# Substitutions in a nanobody against a DUF5667 protein

The target is a DUF5667 domain-containing protein from Candidatus Magasanikbacteria, possibly a single domain of it.

Target sequence: MGFFSSLFGGGAQSAATAAAAAPLALSPAEEVKRQIETTEGELHEAHDQLEHATDPGIKSSLEALVSRKTQALTDLQEKLQHLQ

Starting nanobody, numbered sequentially like the target: DVQLVESGGGLVHPGGSLRLSCAASGRTSSIAAMGWFRQAPGKDREFVAAIYWLSGRTYYADSVQGRFTISRDNDKNSVYLQMNSLKPEDTAVYYCAADVNYGPLTRPEGYDYWGRGTQVTVSS

Modelled complex:
């Protein structure tokens, strides 16, 4: 439990103050929720583009994108559960 | 497994309103999105509206945009479809569907569980 009081006259070491004020513990969980919302939107768009794609290369790239976004959502949901 | 039960269908005159409900039970924590589809006689099942379960982002078929509103109630594990300014072409059996694998929202094959449907009839 380091000795904090006299060596940190404050100033540039806002990290300690930020740590004390940071938590909007809410803030990490809210950040994850915003990432989920963004990723869901991107996944929806990727599915829509895949449905209308005719070029095999574009279809392959979109399938990879769908796979990545789906996995990202699974990971974000797990992360959210650990923050709540 | 997820079980879905629709309600709220009925007969209305053109220009009227109805509110459909879909209650989900079972392994509801696995739901990624919920959707409404409809099927008129002799036609394929068509997309109406969908909502992502966690974020509440919504999507609508062009034919219902501005007239229908999908919503969810987290506490009741339920989704709703408010249908305003109803037209005869809205006549169909309406199905609730649950997506647990993040499939495409506008296609029936994106959904893993289905309700039995509720009839909506818009007629003079």
């Amino acid at each position: 439990m380091g000795f904090f009081s006299s060596l940190f006259g404050g100033g540039a070491q806002s990290a300690a103050t930020a740590a004390a004020a940071a938590p909007l513990a809410l803030s990490p969980a809210e950040e994850v929720k915003r990432q989920i919302e963004t990723t869901e939107g991107e996944l929806h768009e990727a599915h829509d583009q895949l449905e209308h794609a005719t070029d095999p290369g574009i279809k392959s790239s979109l399938e990879a994108l769908v796979s990545r976004k789906t996995q990202a959502l699974t990971d974000l949901q797990e992360k959210l559960q650990h923050l709540q | 497994d997820v079980q879905l039960v629709e309600s709220g269908g009925g007969l209305v005159h053109p220009g009227g309103s109805l509110r459909l409900s879909c209650a989900a039970s079972g392994r509801t924590s696995s739901i990624a999105a919920m959707g409404w589809f409809r099927q008129a006689p002799g036609k394929d099942r068509e997309f109406v509206a969908a909502i992502y379960w966690l974020s509440g982002r919504t999507y609508y078929a062009d034919s219902v945009q501005g007239r229908f509103t999908i919503s969810r109630d987290n506490d009741k594990n339920s989704v709703y479809l408010q249908m305003n300014s109803l037209k005869p072409e809205d006549t169909a059996v309406y199905y609730c569907a649950a997506d647990v694998n993040y499939g495409p929202l506008t296609r029936p094959e994106g959904y893993d569980y289905w309700g039995r449907g509720t009839q909506v009839t818009v007629s003079s």

Every structure and binding outcome here is predicted from modeled complexes, and none is measured.

Trial 1. G103I+P104D changes two neighbors in the binder's CDR3, where G103 grazes the target's H47 and P104 packs against it. Once the pair is introduced, the nanobody is predicted to bind much more weakly, with no reliable pose. Glycine and proline may be shaping this loop, and the aspartate could also be repelled by the target's nearby E51. The starting design remains the template, the best design so far.

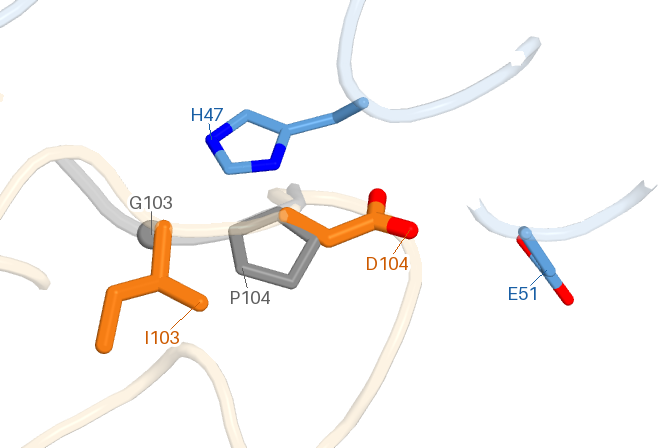
P104D+G103I laid onto the template's pose near target H47 and E51, with old side chains gray, new ones orange and target residues blue. Dashes in these pictures mark polar contacts in a single prediction; only those that persist from model to model count as bonds in the text.

Trial 2. L54I+Y102T alters CDR2's L54, which rests on target I36 and Q77, and CDR3's Y102. That tyrosine packs against target L43 and L73, hydrogen bonds to Q77, and uses its backbone to bond to H47. Carrying both substitutions, the binder is expected to bind far worse than the template, and no convincing complex forms. Threonine is probably too short to cover the two leucines, though L54I may contribute.

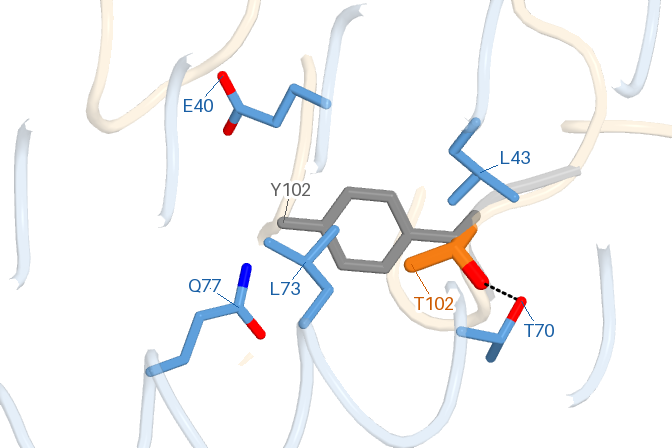
Y102T with target E40, L43, T70, L73 and Q77.

Trial 3. Y52K+L54F replaces that same leucine along with CDR2's Y52, which lies against target E40 and hydrogen bonds to its backbone. Here the substitutions sharply lower predicted binding, leaving the pose uncertain. Lysine might seem a natural partner for glutamate, but it cannot reproduce a flat ring tipped with a hydroxyl. Phenylalanine may also crowd position 54.

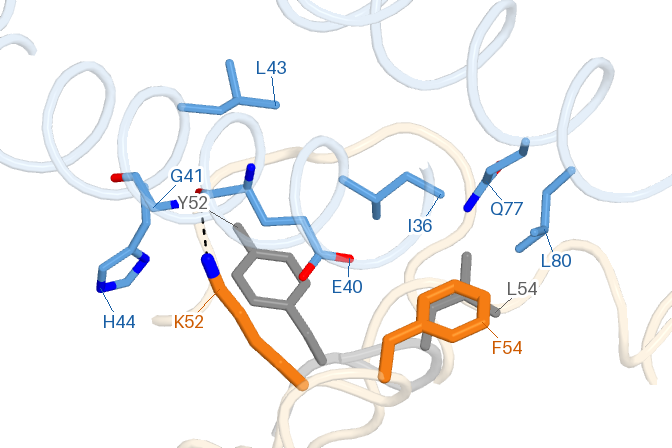
L54F+Y52K among target I36, E40, G41, L43, H44, Q77 and L80.

Trial 4. Y52V+L105F swaps the tyrosine on target E40 and a CDR3 leucine that only brushes target H44. If these are engineered into the binder, the target is predicted to find it a much looser partner. The model gives no dependable placement. Valine lacks both the reach and the hydroxyl of tyrosine, a plausible cause, although the added bulk at 105 cannot be ruled out.

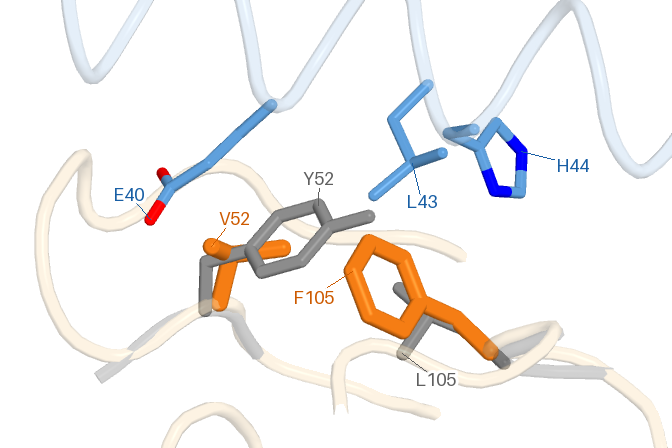
Y52V+L105F laid onto the template's pose beside target E40, L43 and H44.

Trial 5. R57K+N101R changes CDR2's R57, which forms a salt bridge with target E37, and CDR3's N101, which sits lightly against target T70. Once both are introduced, the nanobody becomes a tighter binder in the prediction. K57 gives up the salt bridge and merely skims target G41, while R101 still just grazes T70, so the contacts do not explain the gain. Extra positive charge may suit this glutamate-rich surface. The variant becomes the template.

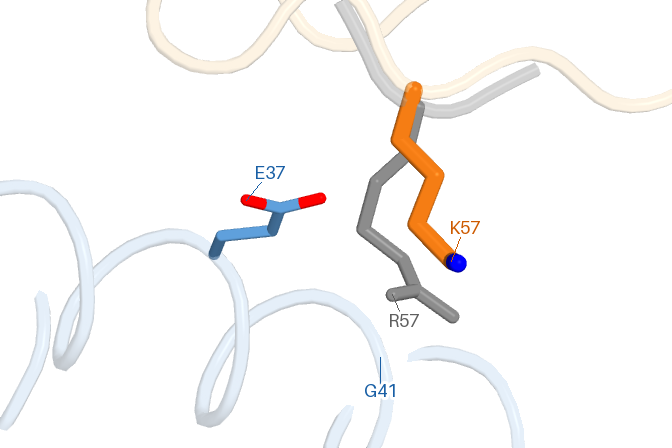
R57K with target E37 and G41.

Trial 6. Y59S+Y102S replaces two binder tyrosines: Y59 in CDR2, which packs on target H44, and Y102, which covers target L43 and L73. Carrying two serines, the binder is predicted to bind far worse than the template and has no credible pose. Serine keeps a hydroxyl but loses the ring, suggesting that broad packing surface matters at one or both sites.

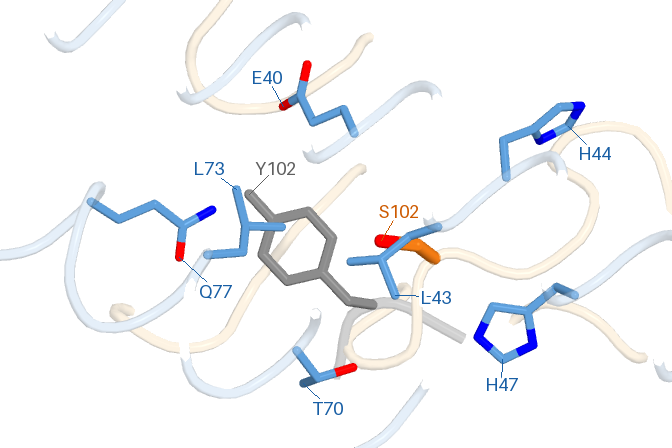
Y102S with target E40, L43, H44, H47, T70, L73 and Q77.

Trial 7. Y52R+G103Y substitutes the binder's tyrosine at target E40 and its glycine beside target H47. Here the pair greatly lowers computed binding, and the complex is no longer modeled with confidence. Arginine's charge may be a poor trade for the tyrosine's fit, and a ring at 103 may need more room than the loop has.

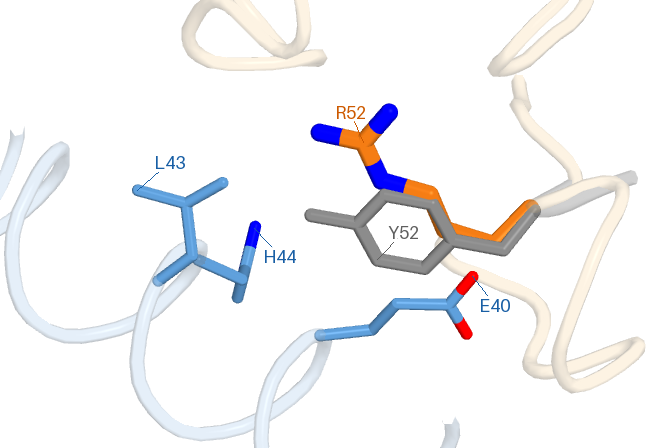
Y52R laid onto the template's pose near target E40, L43 and H44.

Trial 8. S55N+R101E alters CDR2's S55, which packs on target E37 and hydrogen bonds to E40, and the binder's arginine near target T70. With these engineered in, the target is expected to find the nanobody a far looser partner. No trustworthy pose emerges. Reversing the charge at 101 could be costly against an acidic face, and asparagine may not fit where the small serine does.

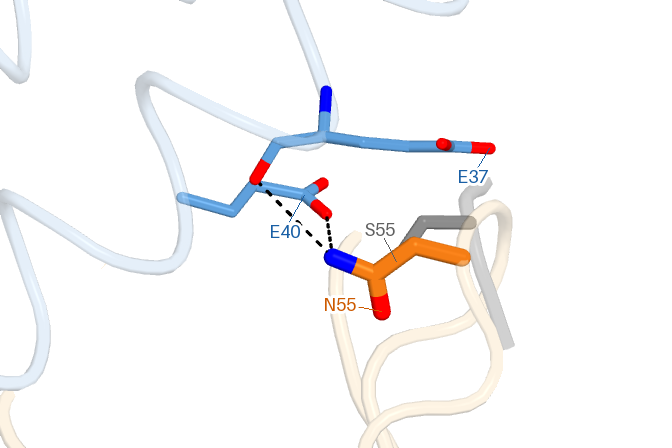
S55N with target E37 and E40.

Trial 9. Y52R+Y59F revisits the binder's tyrosines on target E40 and H44. Once the substitutions are made, predicted binding becomes much weaker, again without a reliable pose. Y59F removes only a hydroxyl, and Y52R also appears in trial 7, so suspicion falls mainly on position 52, though neither substitution is tested alone.

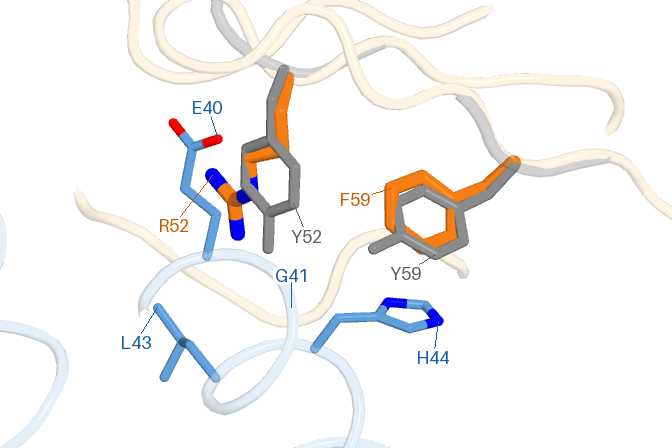
Y52R+Y59F laid onto the template's pose with target E40, G41, L43 and H44.

Trial 10. L54T+Y102W changes the binder's leucine on target I36 and Q77 and its tyrosine on target L43 and L73. Carrying this pair, the binder is predicted to bind better than the template. T54 keeps the I36 contact. W102 retains both leucines and the backbone bond to H47 while spreading onto target E40 and T70, and the binder's Y52 now packs on H44. A large ring seems to preserve what threonine and serine could not at 102, but either substitution may supply the gain. Both carry forward.

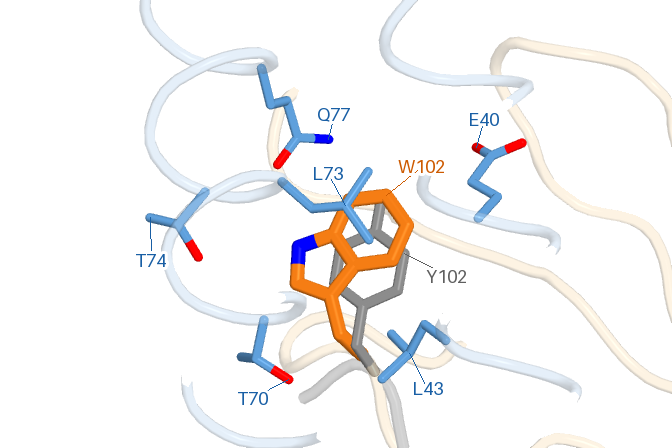
Y102W with target E40, L43, T70, L73, T74 and Q77.

Trial 11. A32N+W102Y replaces a CDR1 alanine that grazes target Q77 and returns the tryptophan, which spans target E40, L43, T70 and L73, to tyrosine. Here the substitutions raise predicted binding. N32 lightly touches E40 and Q77, while Y102 hydrogen bonds to both and still covers the leucines. The binder's T54 gains a hydrogen bond to Q77, and its K57 settles against target E37 and G41. This richer polar network is a likely reason for the improvement, and the variant is the new template.

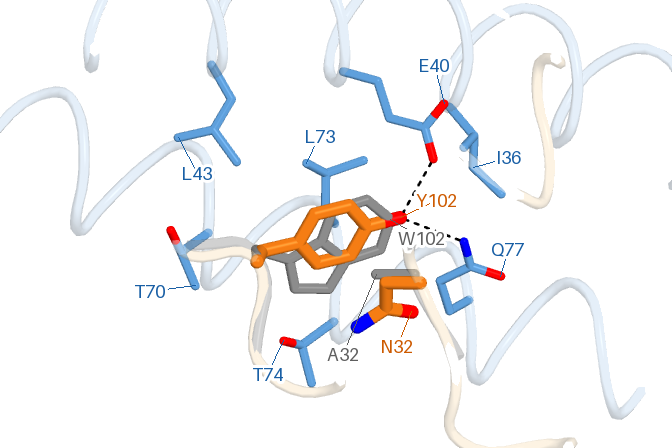
W102Y+A32N with target I36, E40, L43, T70, L73, T74 and Q77.

Trial 12. N32F+L105I changes two binder residues with only light contacts, N32 at target E40 and Q77 and L105 at target H44. If these are built in, the target is predicted to find the binder a looser partner. F32 packs on Q77 and I105 still brushes H44, but the binder's Y52 loses its bond to the E40 backbone and K57 loses its packing. The new ring may nudge CDR2 out of position. The template stays.

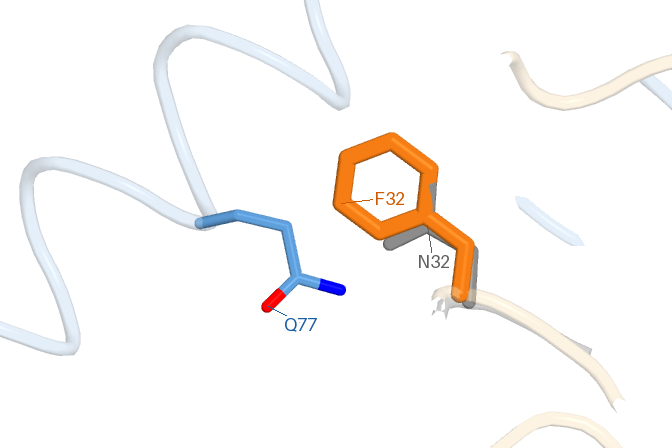
N32F beside target Q77.

Trial 13. T54N+G103R replaces the binder's threonine, which packs on target I36 and bonds to Q77, and its glycine by target H47. Once both are introduced, the nanobody is expected to be a much weaker binder. N54 keeps the Q77 bond but leaves I36, and R103 only grazes H47. Binder Y52 also loses its bond to the E40 backbone, K57 its packing on E37, and R107 its packing on E51. Losing threonine's methyl group or glycine's flexibility may unsettle the whole interface.

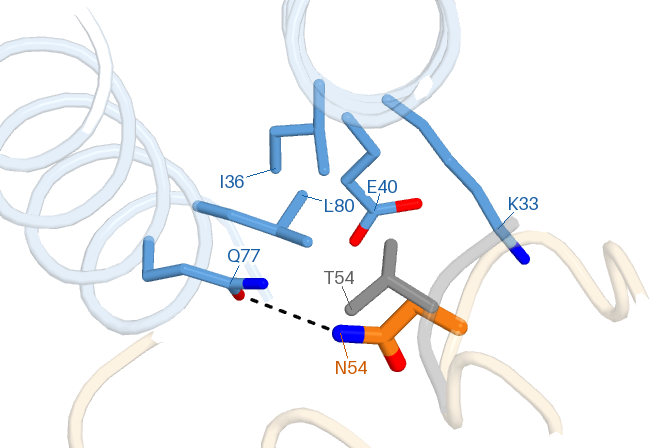
T54N with target K33, I36, E40, Q77 and L80.

Trial 14. S55V+P104S alters the binder's serine at target E37 and E40 and its proline on target H47. Carrying them, the binder is predicted to bind about as well as the template. V55 drops the E40 hydrogen bond but packs on target K33 and E37, while S104 keeps H47 and bonds to target E51. Binder T54 and K57 lose their packing, so gains and losses may cancel. Proline is evidently not essential, but the template is kept.

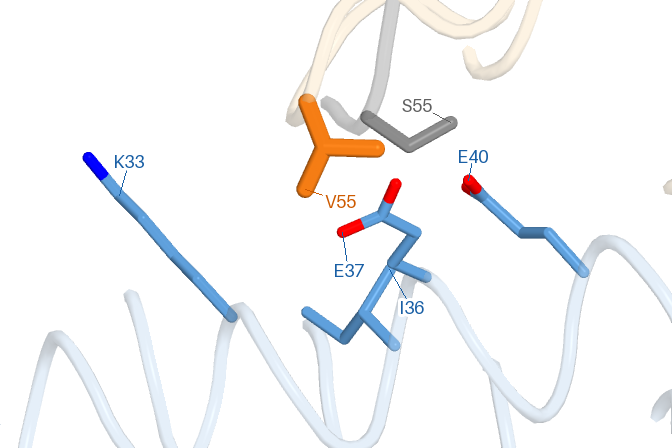
S55V with target K33, I36, E37 and E40.

Trial 15. N32H+Y59R swaps the binder's asparagine near target E40 and Q77 and its tyrosine on target H44. Here the pair lowers modeled binding steeply, and no convincing pose remains. Arginine may pack against the histidine less well than tyrosine does, or a ring at 32 may again be intrusive.

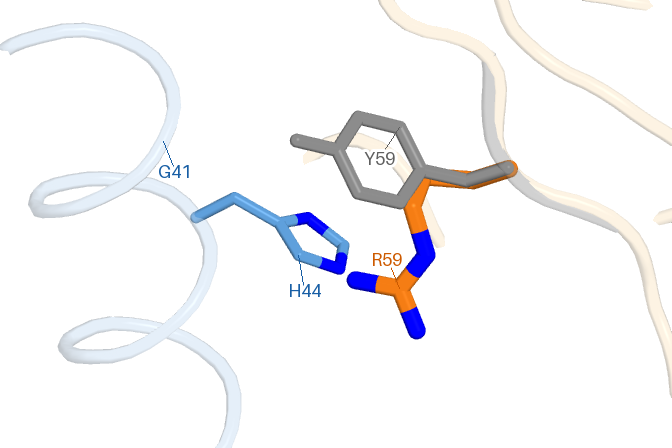
Y59R laid onto the template's pose near target G41 and H44.

Trial 16. G103T+P104F changes the binder's glycine and proline, both next to target H47. With these engineered in, the target is predicted to find the nanobody a looser partner. T103 just grazes H47, whereas F104 packs across target H44, H47, D48 and E51. The wider contact does not pay off, perhaps because it covers acidic groups with a nonpolar ring or because the loop needs its glycine.

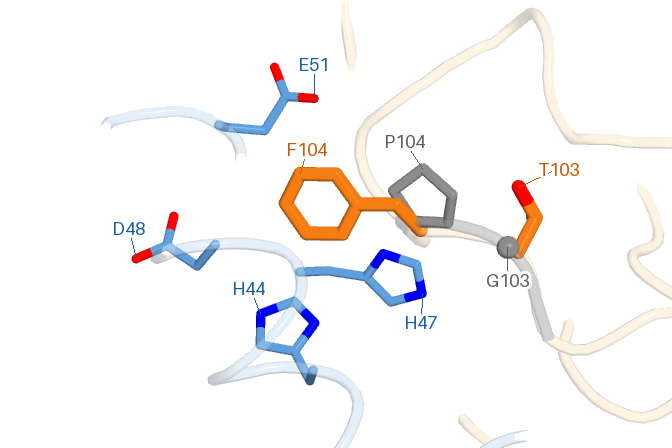
P104F+G103T with target H44, H47, D48 and E51.

Trial 17. Y102E+P104R replaces the binder's tyrosine, bonded to target E40 and Q77 and packed on L43 and L73, and its proline on target H47. Once they are introduced, predicted binding becomes far weaker, with no dependable pose. Glutamate would put a negative charge against two leucines and beside E40, probably outweighing any attraction between R104 and the target's acidic residues.

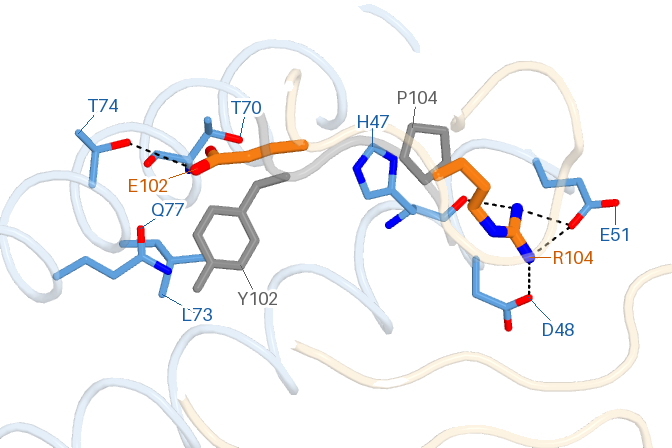
Y102E+P104R with target H47, D48, E51, T70, L73, T74 and Q77.

The best design overall comes from trial 11. It carries A32N+L54T+R57K+N101R, has a confidently modeled interface, and is predicted to bind far better than the starting nanobody.

Final sequence: DVQLVESGGGLVHPGGSLRLSCAASGRTSSINAMGWFRQAPGKDREFVAAIYWTSGKTYYADSVQGRFTISRDNDKNSVYLQMNSLKPEDTAVYYCAADVRYGPLTRPEGYDYWGRGTQVTVSS

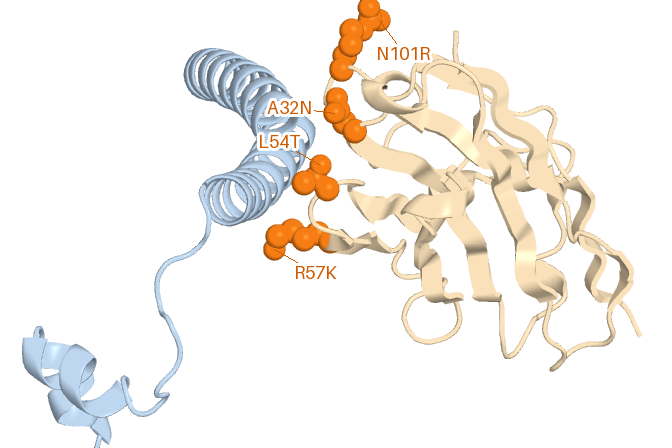
The final complex, with the target pale blue, the binder pale orange and side chains that differ from the start as orange spheres.

Against this helical target, the predictions favor a large aromatic at binder position 102 to cover L43 and L73, preferably a tyrosine that also bonds to E40 and Q77. They favor keeping binder Y52 on target E40 and Y59 on H44. Threonine suits position 54, where it can both pack on I36 and bond to Q77.

Around that core, the favored binder has K57 by target E37, R107 in a salt bridge with E51, arginine at 101 and a modest polar side chain at 32. Binder positions 55 and 104 tolerate some change, at least as valine and serine together.

The predictions argue against replacing binder Y52, Y59 or G103, shrinking the ring at 102, placing a ring at 32, or adding acidic residues to CDR3. Because every substitution was tried in a pair, these preferences for individual positions remain inferences.